The target is a tyrosine-type recombinase/integrase from Enterobacteriaceae.

Target sequence: MFFNALARTGVAQTIQMSVKFVLLTLLRKREFRLARWELVDWEEQTLTLPSSIMKMSRPHRVYLSRQAKDILVALNSVYAYSEYLHPGRFSPKLPLSDAALNAAIRSGLKQLSEEGVEFESFSVHDLRRTASDLTQQ

Starting minibinder sequence: SEDEEELLRLIFRAVGKLEEIQARIDAGDPDARAEFNRHTFLFFVAVALHRDPDEDSRELRRQIIAALKSIL

Predicted complex (target, then binder):
């Protein structure tokens, strides 16, 4: 499991959760880092990013899978004091850095290639659509 | 860049591989689920890195390219 492999690399558990959330939602790192708790609708299970965060001119609503929601619950249990889903280690009024997310992915990549991660709510057809969307950029 | 183009090609190869592995899962191959999970993880990392190609992730993109080449 992905968390187990990242734990073997010494990456903090909350960073591991944030990496998984980004992979589950396919948010850009900047979009995740700038997301705030006020944007989460727990009842509707959505995260709505305003146009000010998006590179596009309109807001983006993310519907949270059960796994993605569970990650936000866990992050909130630790980081409710912050505006951000994952505040910076040394500057808690700032978001976690891109470098920290990249380092966590790098640290786990060699370990995780053999174990894999089970993602709920995705079919192979969904994955092909995801890949095709990259070409329409 | 050449790495971004290669990553995109590898992303599509990974989808094709996942379709093949899914067929093996459907046929009852006991090893196919773990293989599916490994390829799915690398697929999502590759997509995330391709969608967000900043300088800070250049080395990571090279590493994911190497990982995909090793299993595809």
């Amino acid at each position: 499991m992905f968390f187990n492999a990242l734990a073997r690399t010494g990456v903090a558990q909350t960073i591991q959760m944030s990496v998984k959330f980004v992979l589950l939602t396919l948010l850009r790192k900047r979009e995740f880092r700038l997301a705030r708790w006020e944007l989460v609708d727990w009842e509707e299970q959505t995260l709505t990013l305003p146009s000010s965060i998006m590179k596009m001119s309109r807001p983006h609503r993310v519907y949270l899978s059960r796994q993605a929601k569970d990650i936000l619950v866990a992050l909130n249990s630790v980081y409710a004091y912050s505006e951000y889903l994952h505040p910076g280690r040394f500057s808690p009024k700032l978001p976690l850095s891109d470098a920290a997310l990249n380092a966590a992915i790098r640290s786990g990549l060699k370990q995780l290639s053999e174990e894999g991660v089970e993602f709920e709510s995705f079919s192979v057809h969904d994955l092909r659509r995801t890949a095709s969307d990259l070409t329409q950029q | 860049s050449e790495d971004e183009e290669e990553l995109l090609r590898l992303i599509f190869r990974a989808v094709g591989k996942l379709e093949e592995i899914q067929a093996r899962i459907d046929a009852g191959d006991p090893d196919a689920r773990a293989e599916f999970n490994r390829h799915t993880f690398l697929f999502f990392v590759a997509v995330a890195l391709h969608r967000d190609p900043d300088e800070d992730s250049r080395e990571l993109r090279r590493q994911i390219i190497a990982a995909l080449k090793s299993i595809l």

Every structure and outcome here is a computed prediction, and no binding has been measured.

What happens with F44L, in the binder's second helix, where phenylalanine lies against the target's L26, F119, F122 and L127? The variant ranks better and becomes the parent sequence, on which further changes are made. Leucine trades target L127 for L23 and keeps the other partners, while binder V15 picks up L127 and binder F41 reaches F119. A smaller hydrophobic side chain may let its neighbours settle more closely.

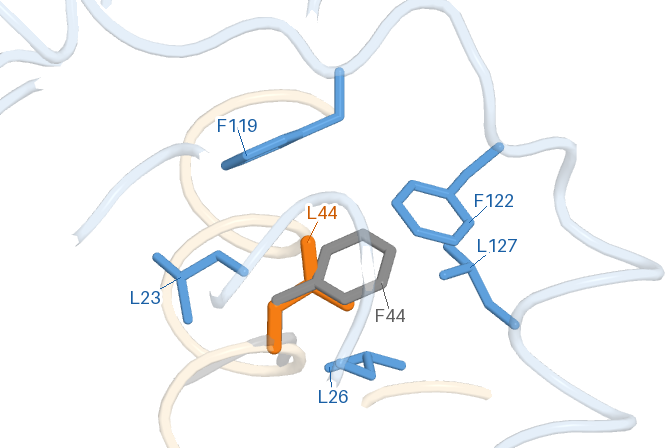
F44L with target L23, L26, F119, F122 and L127, showing the old side chain in gray, the new one in orange and target residues in blue. In every panel, a dashed line is a polar contact in that particular model; the text counts only contacts that most of the models share.

How does R51Y fare, given that this second-helix arginine hydrogen-bonds to the target's L26 backbone and touches L134, but also lies near the positive R28? It scores far below the parent sequence. The binder can no longer be placed reliably on the target. Arginine's reach and hydrogen bonding probably matter more than any repulsion from R28.

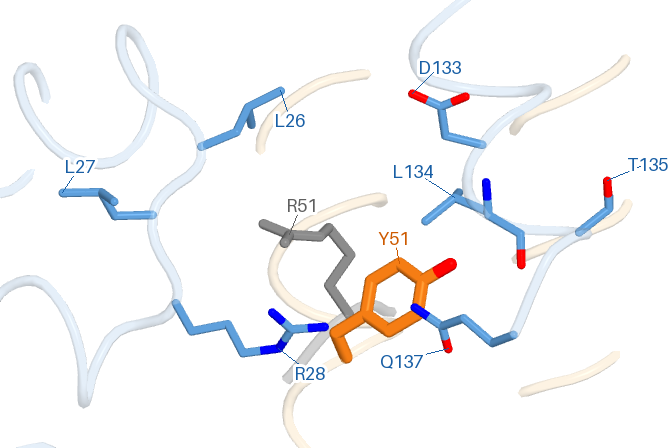
R51Y overlaid on the parent's pose, near target L26, R28 and L134.

What about D56E, which lengthens a third-helix acid lying close to the target's similarly charged D98? The ranking hardly moves, and D56 stays. Glutamate only grazes target D98 and N102, suggesting a peripheral position where either acid will do.

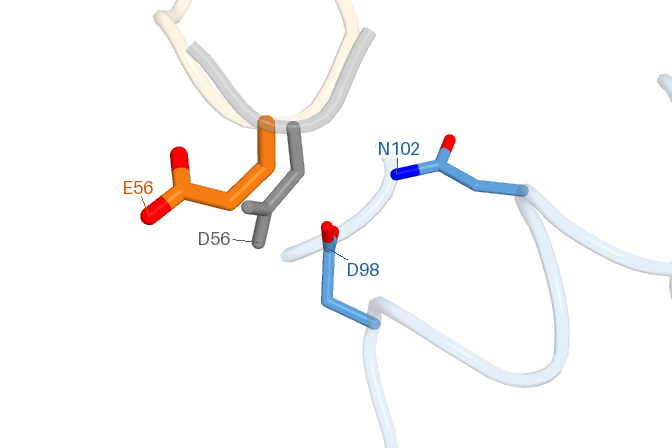
D56E beside target D98 and N102.

The binder's loop residue D52 touches target R28 and holds K29 through a salt bridge and a hydrogen bond to its backbone, so what does D52W do? It ranks level with the parent sequence and is not kept. Tryptophan spreads over target V22, R28, K29, L101 and I105 and hydrogen-bonds to the L27 backbone. This broader contact may roughly repay the lost salt bridge.

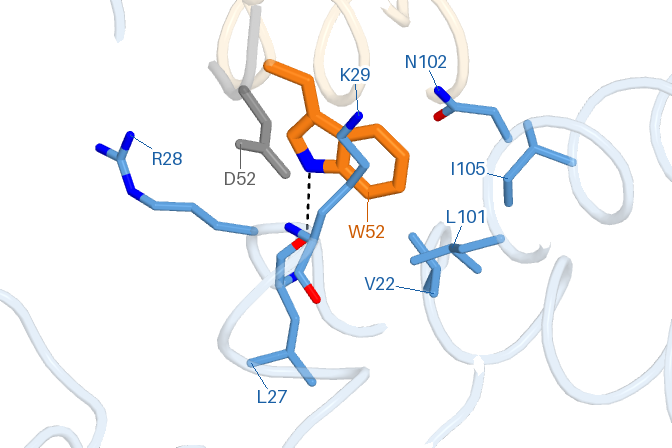
D52W among target V22, L27, R28, K29, L101 and I105.

What follows from L18Y, at a first-helix leucine that only brushes the target's V124 and L127? The result is a large predicted loss. Tyrosine meets both residues more fully, but binder V15 loses L127 and binder E19 loses its packing against V124. The ring seems to gain contact at its neighbours' expense.

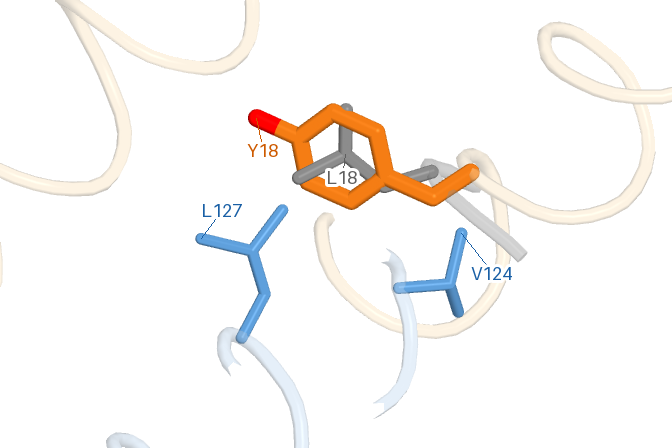
L18Y next to target V124 and L127.

And L18E, which puts a charge where that leucine skims target V124 and L127? This variant also ranks far lower, with no dependable binding arrangement predicted. A carboxylate is costly to shield from water, so the two results suggest that this site prefers a nonpolar side chain of moderate size.

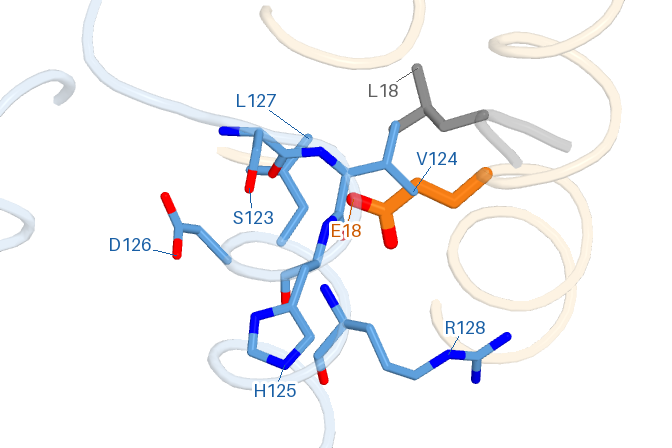
L18E superimposed on the parent's pose, near target V124, L127 and R128.

Binder F41, in the second helix, sits among the target's F2, L23, L109, L112, V117 and F119, so how does F41K compare? It greatly underperforms in silico, and the prediction cannot settle on a placement. The likely reason is that lysine brings a charge into a hydrophobic pocket while removing the ring that fills it.

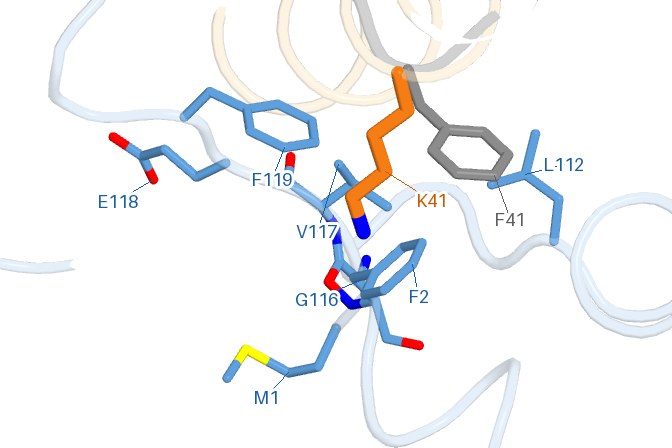
F41K laid over the parent's pose, with target F2, L112, V117 and F119.

What comes of A34I/F43Q, pairing a second-helix alanine that has no consistent target partner with a phenylalanine resting on target L127, T130 and A131? The pair ranks far worse, and the binder's position becomes uncertain. Replacing an aromatic contact with a polar amide is a plausible cause, though the effect of A34I cannot be separated out.

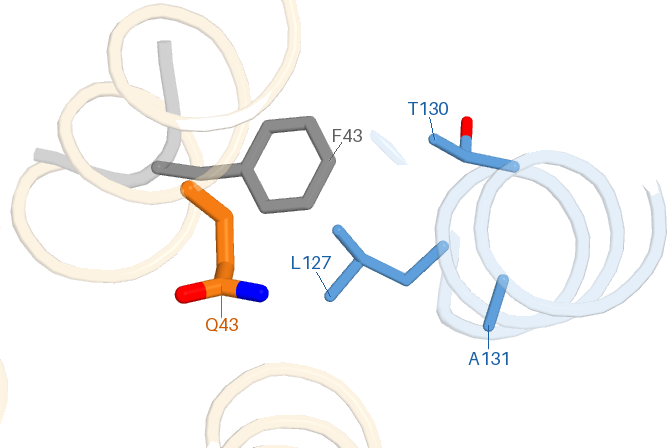
F43Q with target L127, T130 and A131.

How about F12L/R51N, which alters both the first-helix ring against target A131, S132 and T135 and the arginine bonded to the target's L26 backbone? It scores far below the parent sequence. The binder shifts, with leucine retaining only T135 and asparagine scarcely reaching target R28. Binder I11, V15 and V47 lose contacts too. Together with R51Y, this points toward a need for the arginine, but F12L may share the blame.

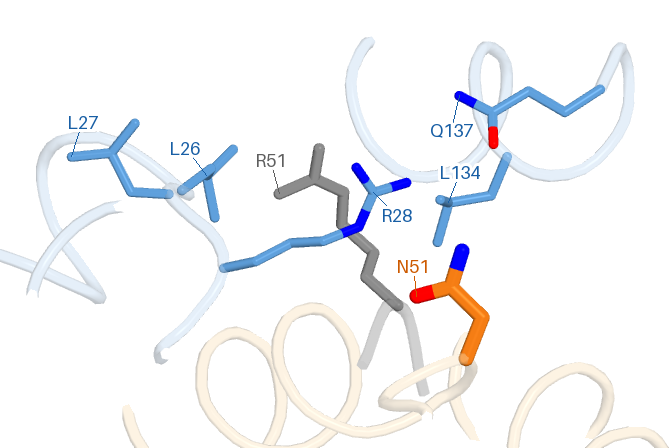
R51N near target L26, R28 and L134.

Where does I64A rank, trimming a third-helix isoleucine that leans on the target's L109? It ranks higher, and the parent sequence now carries F44L/I64A. Alanine makes only glancing contact with L109, so the contacts alone do not explain the gain. Perhaps less bulk lets the helix sit more comfortably.

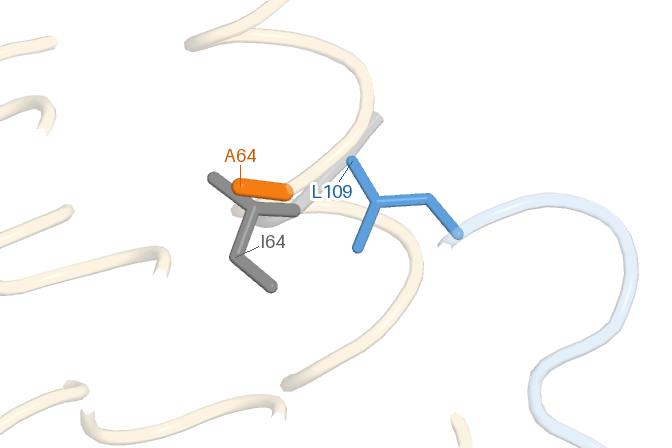
I64A opposite target L109.

What is the effect of A48R, at a second-helix alanine just within reach of the target's L23 and L26? It brings a predicted loss. Arginine touches target V22 and hydrogen-bonds to the L27 backbone, while binder V15 loses target L127. A long, charged side chain may be awkward in this largely hydrophobic spot, even with a new hydrogen bond.

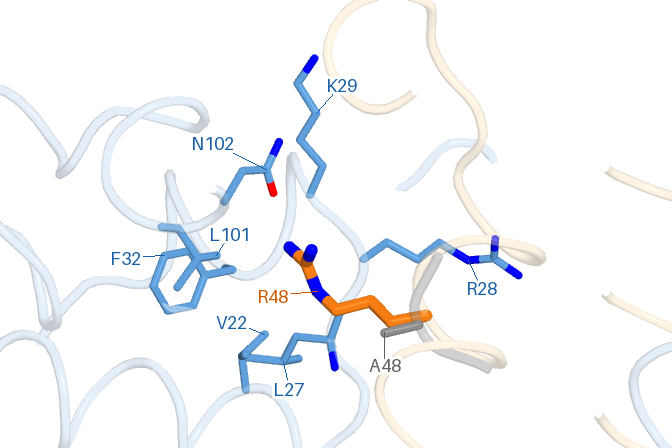
A48R amid target V22, L27, R28 and K29.

What if that alanine changes along with the ring lying on target A131, S132 and T135, as F12H/A48V? The variant outperforms the parent sequence in silico, and both changes are carried forward. Histidine stays against A131 and hydrogen-bonds to its backbone and to T135. Valine nestles against target V22 and L26, although binder V15 again loses target L127. Polar bonding at one site and compact hydrophobic packing at the other could each help, and neither can be credited alone.

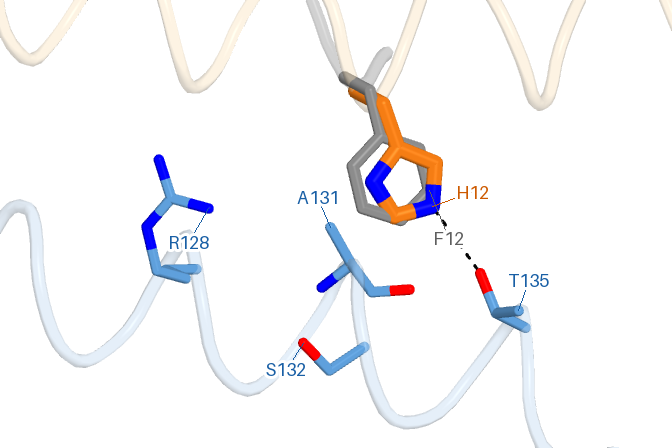
F12H alongside target R128, A131, S132 and T135.

How does A67K do, at a third-helix alanine in faint contact with the target's L109? It ranks far lower and yields no trustworthy model of the complex. Lysine is probably too long or too polar to lie beside that leucine.

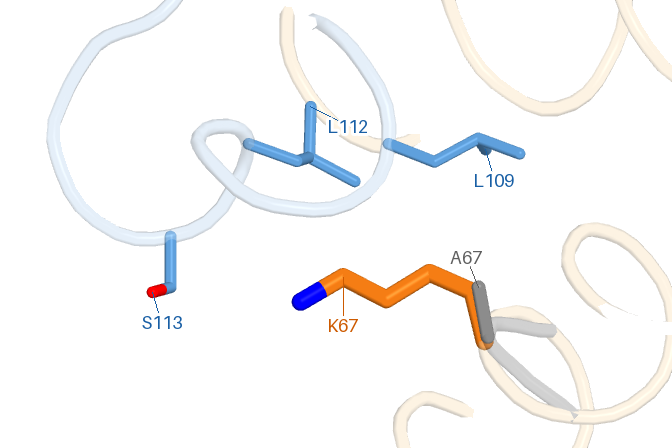
A67K placed on the parent's pose, near target L109, L112 and S113.

What does A64V bring, restoring some bulk where the binder's alanine skims target L109? It scores below the parent sequence. Valine regains the L109 contact, and binder F41 and D56 find new partners, but binder F41, L42 and V45 lose target G108, L112 and I105, respectively. Alanine has now outranked both valine and isoleucine, suggesting that a branched side chain here disturbs the surrounding fit.

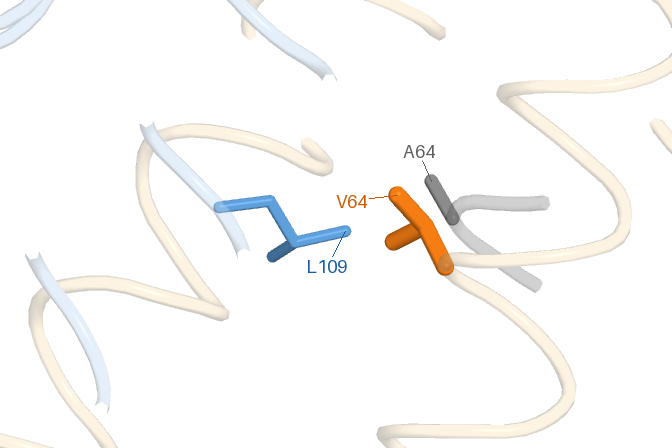
A64V facing target L109.

In the second helix, L44 meets target L23, L26, F119 and F122, and V45 meets target L23 and I105, so what happens with L44F/V45A? The predicted loss is large. The restored phenylalanine now lies against target F3, V19, V22 and L23, largely different partners from those it starts with, and alanine keeps only I105. Binder F41 loses L23, V48 loses V22, and H12 loses its bond to the target's A131 backbone. Moving bulk between adjacent positions appears to reseat the helix, though the two effects are not isolated.

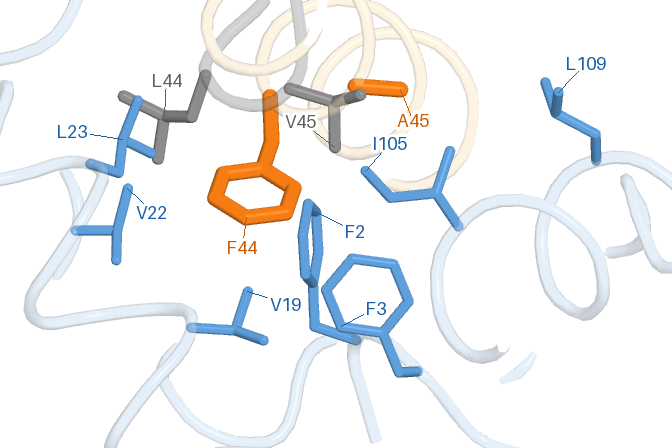
L44F/V45A among target F3, V19, V22, L23 and I105.

What of I11T/F43I, where the first-helix isoleucine touches target A131 and L134 and the phenylalanine covers target L127, T130 and A131? This variant ranks worse. Threonine has no lasting contact, and the new isoleucine barely reaches L127. Binder L18 and T40 take up contact with L127, while H12 loses its bond to the target backbone. Both changes thin the hydrophobic cover over the same target helix, which may account for the result.

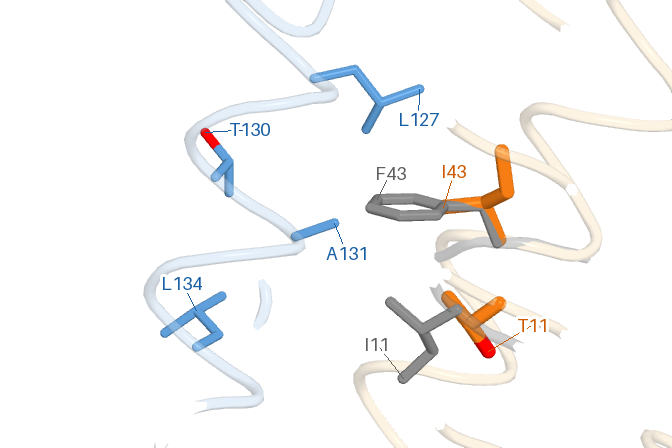
I11T/F43I with target L127, T130, A131 and L134.

How does R38Q compare, removing the charge from a second-helix residue lying along the target's L112 and S113? It ranks about the same, so R38 remains. Glutamine keeps the L112 contact and hydrogen-bonds to that residue's backbone, implying that a positive charge is not essential here.

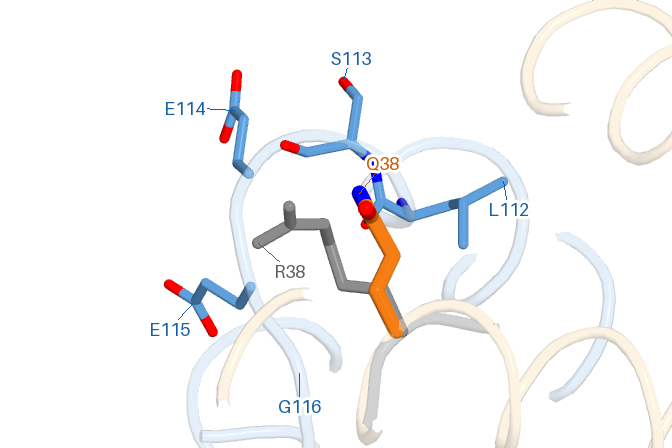
R38Q beside target L112, S113 and E114.

And what about Q63E, at a third-helix glutamine that rests against the target's R106 and hydrogen-bonds to it? It underperforms in silico. Glutamate forms a salt bridge with R106 and binder V45 gains target L109, but binder V48 loses target V22. The contacts give no clear explanation, although a salt bridge may fail to repay the cost of drawing its charges out of water.

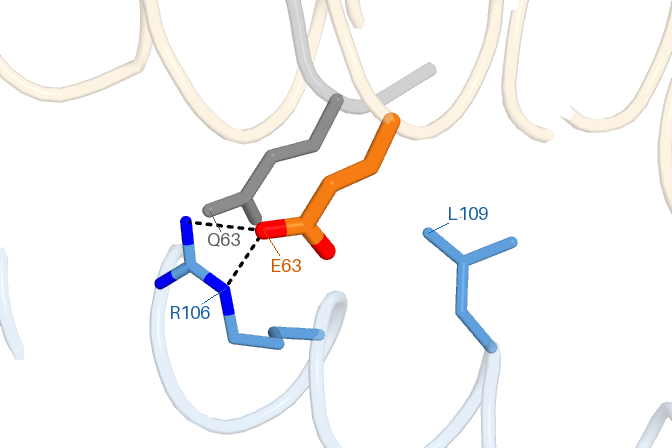
Q63E with target R106 and L109.

The best design overall carries F12H/F44L/A48V/I64A. It ranks far above the starting binder, and its interface is predicted with confidence.

Final sequence: SEDEEELLRLIHRAVGKLEEIQARIDAGDPDARAEFNRHTFLFLVAVVLHRDPDEDSRELRRQAIAALKSIL

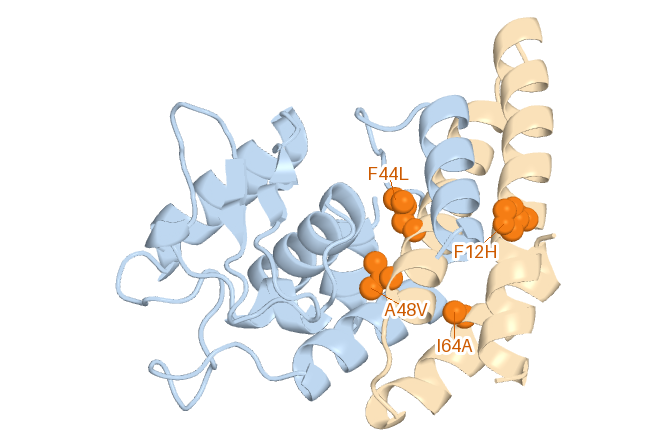
The whole final complex, with the target in pale blue, the binder in pale orange and side chains that differ from the start as orange spheres.

The predictions favor a binder whose second helix presents a closely fitted hydrophobic face. Aromatic F41 fills the pocket around target F2, L23, L109 and L112, and leucine suits binder position 44 better than phenylalanine. Compact valines at 45, 47 and 48 cover target V22, L23, L26 and I105, while binder F43 and I11 supply nonpolar bulk along the target's L127 to L134 stretch.

Around that core, the favored design keeps arginine at 51 to reach the target's L26 backbone and neutral glutamine at 63 against target R106. Histidine at 12, favored in combination with V48, hydrogen-bonds to target A131 and T135. Alanine does best among the residues tried at binder positions 64 and 67, opposite target L109, as does leucine at 18. Binder positions 38, 52 and 56 each tolerate the alternative tried.

The predictions argue against charges at binder positions 18, 41, 48 and 67, and against extra bulk at 18 or 64. On this target, a new contact or salt bridge is worth judging by whether the neighbouring hydrophobic packing survives it.